The target was a bacterial anaerobic ribonucleoside-triphosphate reductase-activating protein, and the binder was a 115-residue nanobody. The site lay mostly on loops of the target, with helices alongside.

Target sequence: MLMLSGIEPESIVDGAGIRYVIFTQGCPHNCPGCHNPQTHPFSGGAPADIPAILAELKEDPLLKGVTFSGGEPFCQAVELAELAKQIHRELPRLDITVYSGYTLEQLQQMQTPGVQELLKEADWLIDGKFLLEQRDLTLRFRGSRNQRIIDLRGPEPKIVE

Starting nanobody: QVQLQESGGGLVQPGGSLRLSCAASGSISNIFQMGWYRQPPGKQREWVATIQITGSILYADSVKGRFAISRDNAKNTVYLQMNDLKPEDTAVYYCNALDEYGDSWGQGTQVTVSS

Modelled complex:
């Protein structure tokens, strides 16, 4: 069961274009100065209404894609991978962007169920913990200079920022 | 660092039961998921079961209804109760923990199901 902290139906700051942002509940990273501390507890949040989410995606022609963010999306990788597959199947015009406090290198080594499947479904990954000492307000879609924007659509991951 | 120590493996006849234990120690405060994997002879390691800190549980299809994962948070220990064991359950069983740094693994415990 996918547990959410919330949904932002139209964001311009969480990836390229207008995004439907799904904020997952639960985060193990404990980043000082995190912008979403309400997402940290693994207790709390609410069950996702997947049929309602898909209906909202279908109804908004302005959306470029869906962003998985919140706490740590890869803590619920099985559920998000299944949702991502359904989005790609039913709404192929939408891309998938995933935020993670894990680096791509860490994610690639994980054997946890769903992690490799979610990586396969992601078109873009924004990786890295928020680091307050590297905060930079001029960055696109990121809070600190250590974080990366990674294109996962090709045969090899490509760091673009 | 997280250290994981498995115990409880052994030799058992088909239809028998075993209970595996995995005790976690070290830097354990950020573990949000623990689980069991197994490596059958000559095969790759495969997932068996996971339990999240929330109590959410998942099983591989091959063990559903026969195996039960549980945890004792006070002892930082995860258990795998294995019932109705079959020869294909023969494997080295590994404990796994997941935290903000990724996976940590135990050394493994041998389970052999043979008549």

Numbering runs sequentially along each chain, with no antibody scheme. At the start, the nanobody's CDR1 and CDR2 loops covered a largely nonpolar target patch formed by P28, F42 and C75. CDR3 and several framework residues met the target loop from M110 to P113. All structures and binding effects described here were predicted by computation, not measured. Each round tested one swap against the reference, meaning the best design up to that point.

## Round 1: D103->Y

The first swap was D103->Y in CDR3, and the predicted verdict was strongly destabilizing for binding. The aspartate had hydrogen-bonded to target T112 and the backbone of Q111. The tyrosine variant could not be placed reliably, so its contacts were unknown, though a bulky ring may have been a poor substitute for a compact acid. D103 stayed.

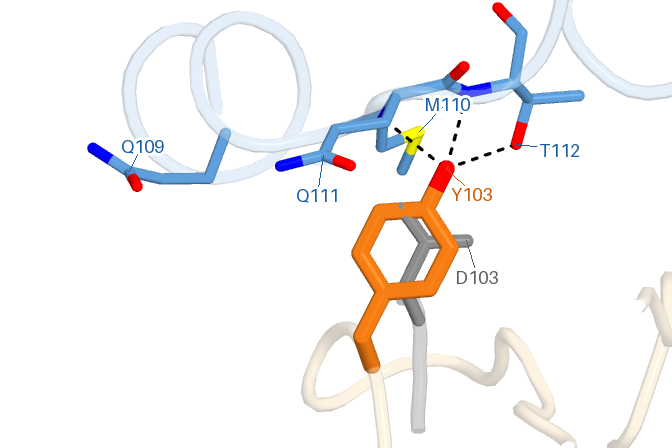
D103->Y, with the old side chain in gray, the new one in orange and target residues Q109 to T112 in blue. Each close-up shows one of several predicted models, with close polar atoms joined by dashes; the text counts only contacts that most of the models share.

## Round 2: D103->E

This round examined D103->E. Predicted binding was greatly enhanced. Glutamate kept both hydrogen bonds, added one to the backbone of target T112, and packed against M110 and Q111. Binder R45 also gained a hydrogen bond to target Q111. One extra methylene apparently let the same acidic group settle more fully against the loop, and this design became the reference.

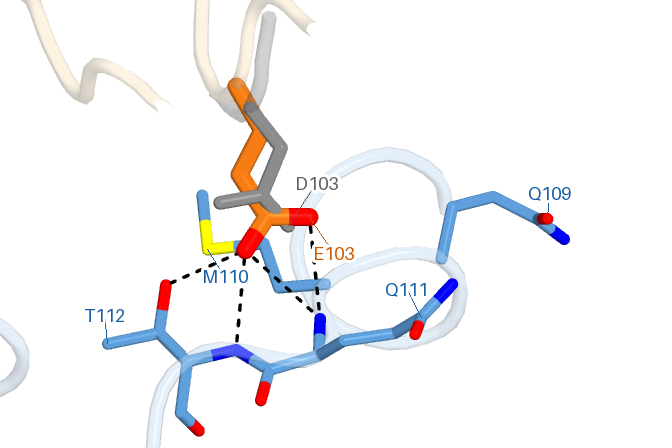
D103->E beside target Q109, M110, Q111 and T112.

## Round 3: Q52->Y

With Q52->Y in CDR2, the modelled interface was likely far worse than that of the reference. Glutamine had made a hydrogen bond to the backbone of target C75, whereas tyrosine only grazed that residue. A rigid ring may have been unable to aim its polar tip as a flexible side chain could. The swap was dropped.

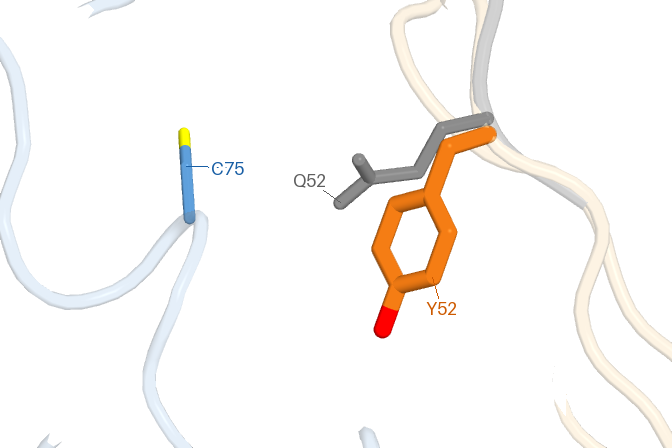
Q52->Y next to target C75.

## Round 4: I53->R

I53->R probably left the nanobody binding less tightly, according to the prediction. Isoleucine had rested against target F42, but arginine hardly reached the ring. Giving up a nonpolar contact for a charge with no new partner was a plausible cause, and I53 was retained.

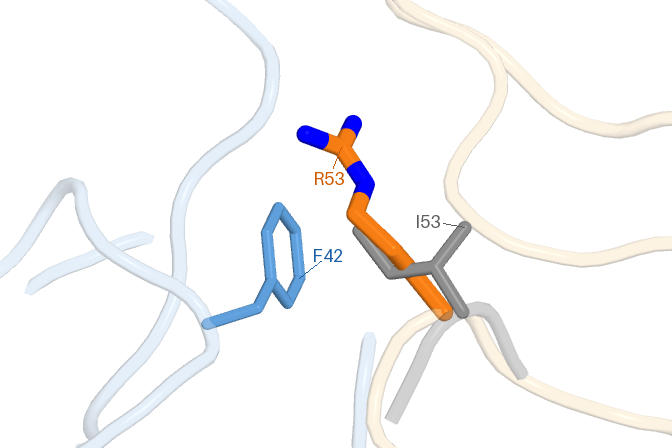
I53->R next to target F42.

## Round 5: F32->V

For F32->V in CDR1, the computed verdict was stabilizing for binding. Phenylalanine had packed against target P28, F42 and C75, and valine kept the first two. Elsewhere, binder N30 gained a hydrogen bond to target N30, and the backbone of binder E100 gained one to target K129. Binder Q52 lost its bond to target C75, and binder L98 lost contact with target T112.

The smaller side chain may have let the loops settle differently, although such mixed changes did not point to one cause. V32 was carried forward.

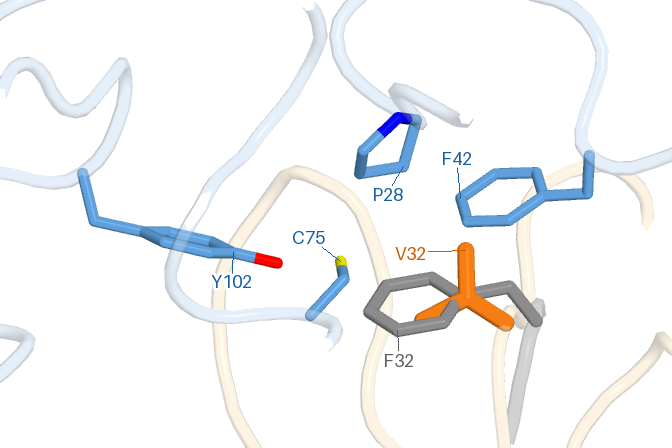
F32->V among target P28, F42, C75 and Y102.

## Round 6: N30->L

Next came N30->L in CDR1. Predicted binding was essentially unaffected. Leucine traded the hydrogen bond to target N30 for packing against target F42. Binder Q52 regained its bond to target C75 and binder E100 formed a salt bridge with target K129, while binder R45 and T54 lost their respective contacts with target Q111 and F42. Gains and losses seemed to cancel, and the reference stood.

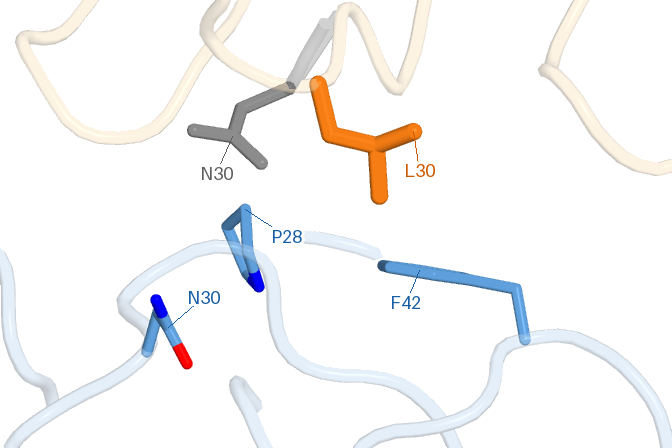
N30->L near target P28, N30 and F42.

## Round 7: N30->Q

The predicted interface for N30->Q was likely on a par with the reference. Glutamine also lay against target F42 instead of bonding to target N30. Binder Q52 recovered its bond to the target C75 backbone, but binder E100 lost its backbone bond to target K129. The longer amide offered no clear advantage and was not kept.

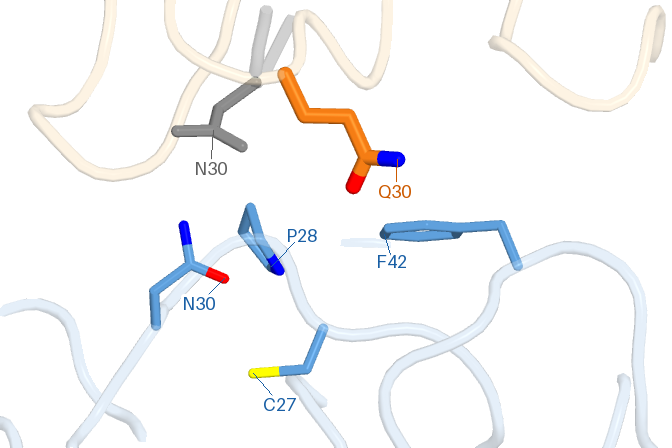
N30->Q near target C27, P28, N30 and F42.

## Round 8: Q52->R

In the model, Q52->R probably made the nanobody bind more tightly. Glutamine in the current reference only brushed target C75. Arginine formed a salt bridge with E79 on a target helix, and binder V32 picked up packing against target C75. A long, flexible, positive side chain appeared to suit this position because an acid lay within reach. This design became the reference.

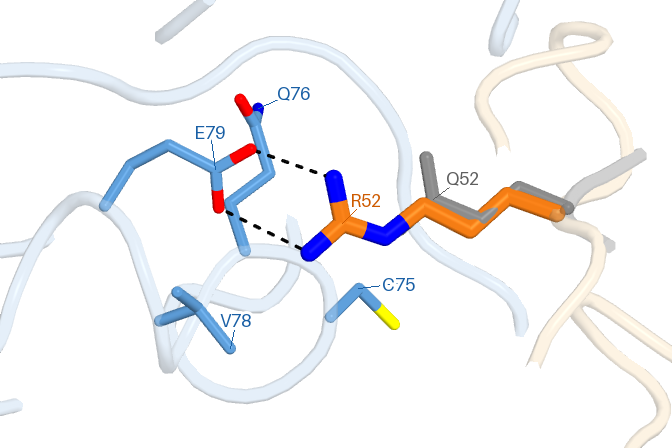
Q52->R with target C75, Q76, V78 and E79.

## Round 9: E103->D

E103->D restored the starting residue, and the prediction judged it destabilizing for binding. Aspartate still touched target M110 and bonded to T112 and the Q111 backbone, but it lost the T112 backbone bond and the packing against Q111. Binder L98 and E100 gained contacts with target T112 and H29, respectively, while E100 lost its bond to target K129. The result again suggested that reach mattered, and E103 stayed.

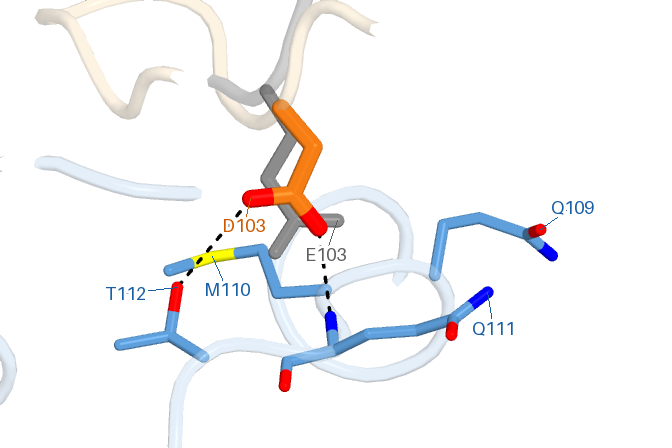
E103->D beside target residues Q109 to T112.

## Round 10: N30->S

Here the swap was N30->S. Computed binding was about unchanged. Serine gave up the hydrogen bond to target N30 and made only glancing contact with target P28, while binder E100 gained a salt bridge to target K129. Three replacements had now lost the asparagine's bond without a clear cost, suggesting that it was dispensable or easily offset. The reference was retained.

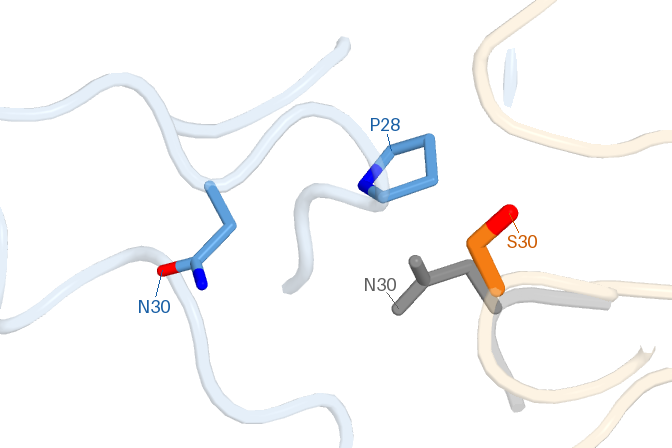
N30->S near target P28 and N30.

## Round 11: E100->T

With E100->T in CDR3, the modelled interface was likely about equal to that of the reference. Threonine preserved the packing against target P28 and the bond from its own backbone to target K129. It also packed against and hydrogen-bonded to target H29. The extra contacts brought no evident benefit, so E100 remained.

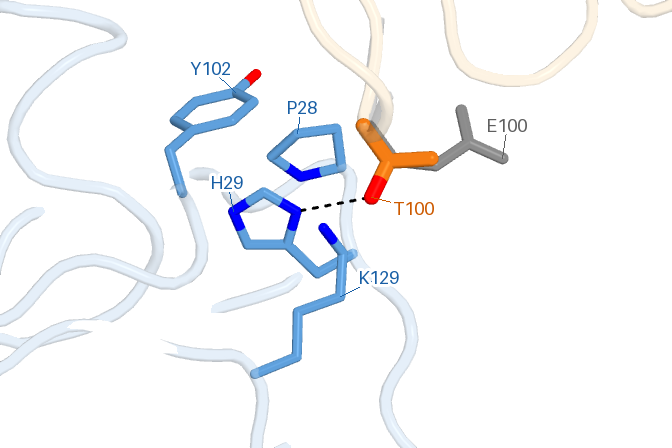
E100->T among target P28, H29, Y102 and K129.

## Round 12: L98->W

L98->W in CDR3 was predicted to leave the nanobody binding far less tightly. Leucine had packed against target M110 alone. Tryptophan touched target F74, C75, Y102, M110, T112 and V115, and hydrogen-bonded to Y102. Binder Y37 gained a bond to the target T112 backbone, but binder R45 and E100 lost theirs to target Q111 and K129.

The large ring may have crowded the interface and displaced its neighbours, so that touching more residues did not mean fitting better. L98 was kept.

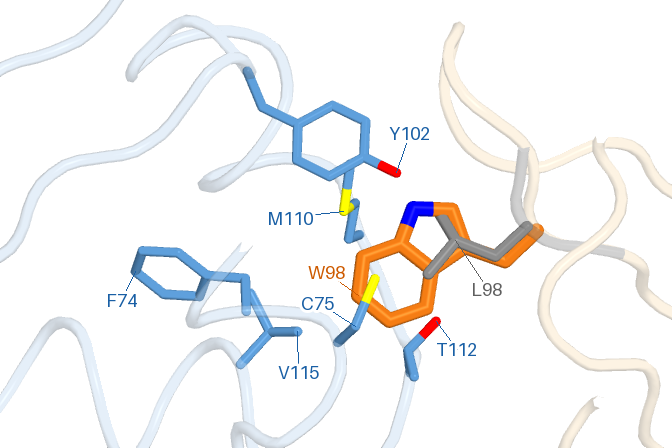
L98->W among target F74, C75, Y102, M110, T112 and V115.

## Round 13: I53->Q

This round looked at I53->Q. Expected binding was largely unaffected. Glutamine lay against target F42 as isoleucine had, presumably through its methylene groups. Taken with the arginine result, this suggested that keeping contact with the ring mattered more than being strictly hydrophobic. The reference did not change.

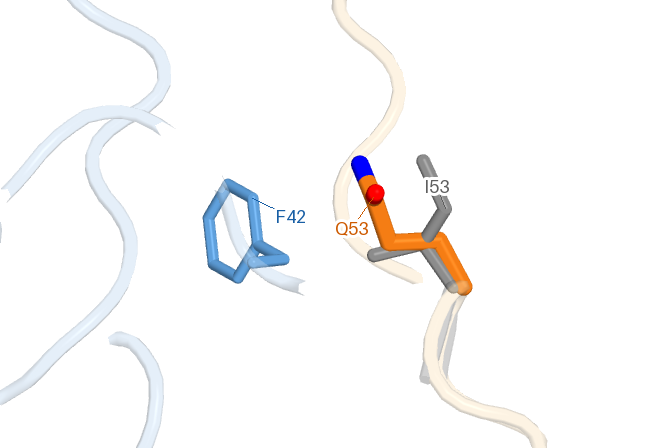
I53->Q next to target F42.

## Round 14: E103->Y

The computed interface for E103->Y was likely far worse than that of the reference. Tyrosine kept the contact with target M110 and the hydrogen bonds to Q111 and T112, but no longer packed against Q111. Binder R45 lost its bond to target Q111, while binder Q33 gained one to target T112.

These modest changes did not explain so large a drop. Lost charge or added bulk could have accounted for both tyrosine results at this position. E103 stayed.

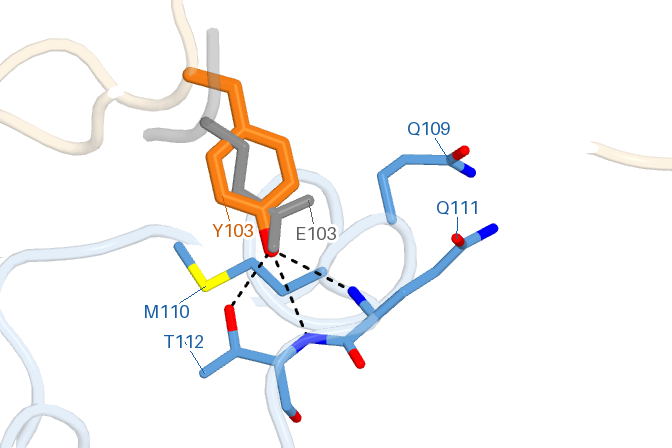
E103->Y beside target Q109, M110, Q111 and T112.

## Round 15: E100->A

For E100->A, the predicted verdict was neutral for binding. Alanine still touched target P28, and the hydrogen bond to target K129 survived because it came from the binder's backbone. Most of the glutamate side chain, including its charge, therefore seemed to contribute little. The swap was not adopted.

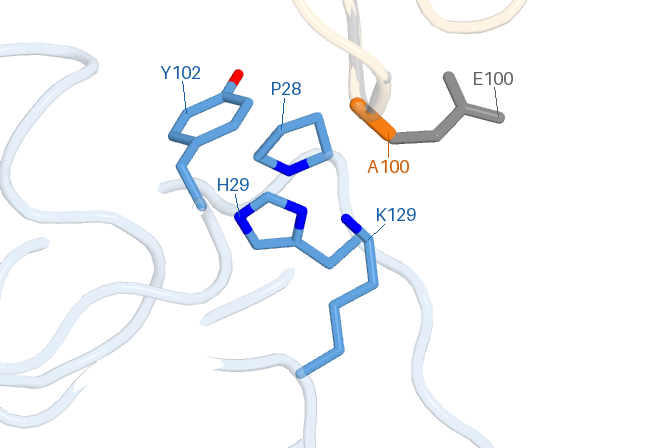
E100->A among target P28, H29, Y102 and K129.

## Round 16: T54->F

Here T54->F in CDR2 was examined. Modelled binding was diminished. Threonine had packed against target F42, and phenylalanine kept that contact while reaching target M3 and Q25. The contacts alone did not explain the loss, though a large ring may have fitted awkwardly beside the polar Q25. T54 remained.

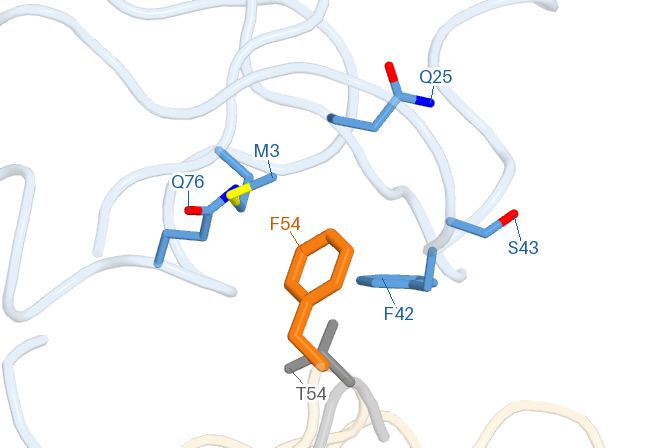
T54->F with target M3, Q25, F42, S43 and Q76.

## Round 17: E100->Q

By prediction, E100->Q probably left the nanobody binding about as tightly as before. Glutamine kept both the packing against target P28 and the backbone-mediated bond to target K129. As with threonine and alanine, removing the charge made little difference, and the reference stood.

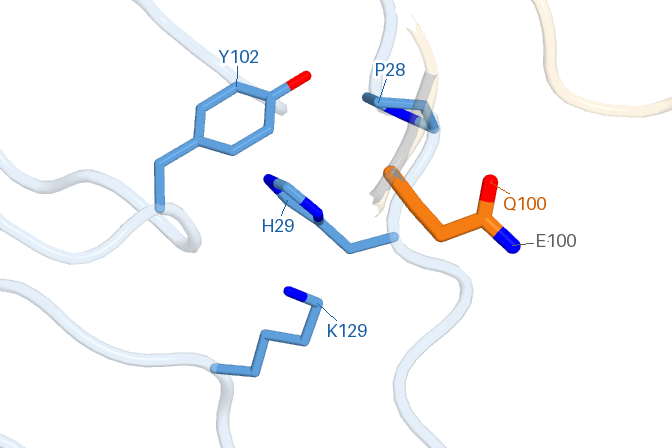
E100->Q among target P28, H29, Y102 and K129.

## What this target wanted

The best design carried F32->V, Q52->R and D103->E. Its predicted binding was far better than that of the starting nanobody, and its interface was modelled with confidence.

Final nanobody: QVQLQESGGGLVQPGGSLRLSCAASGSISNIVQMGWYRQPPGKQREWVATIRITGSILYADSVKGRFAISRDNAKNTVYLQMNDLKPEDTAVYYCNALDEYGESWGQGTQVTVSS

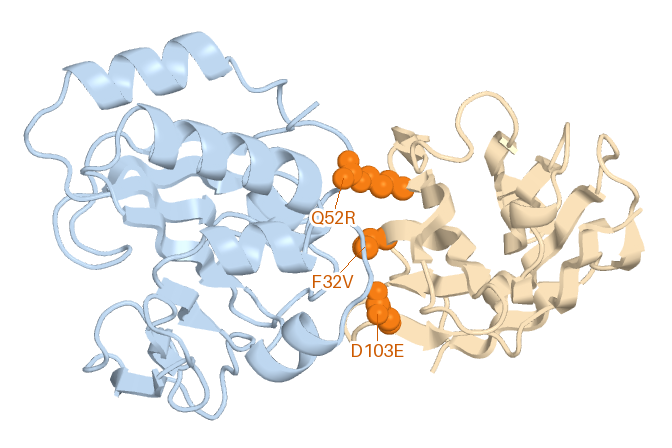
The final complex, with the target in pale blue, the binder in pale orange and the side chains that differ from the start as orange spheres.

The predictions favored a close fit to the target's M110 to P113 loop, above all through glutamate at binder position 103, which reached backbone groups on both Q111 and T112. Leucine at binder position 98 supplied packing against target M110. Framework residues Y37, R45, W47 and W105 also met this loop, and the backbones of binder D99 and Y101 bonded to target Y102 and Q106, but none of these six was varied.

Across the rest of the site, the predictions favored arginine at binder position 52 to pair with target E79, and a compact valine at 32 against target P28, F42 and C75. Target F42 was also served by isoleucine or glutamine at binder position 53 and threonine at 54. Binder positions 30 and 100 tolerated every replacement tried, with no clear gain.

The predictions argued against shortening binder position 103 to aspartate or placing arginine at 53, where it found no acidic partner. Most consistently, they disfavored large aromatic side chains at the positions tested. Tyrosine at 52 or 103, tryptophan at 98 and phenylalanine at 54 all weakened predicted binding, even where they added contacts, while replacing the ring at 32 with valine improved it.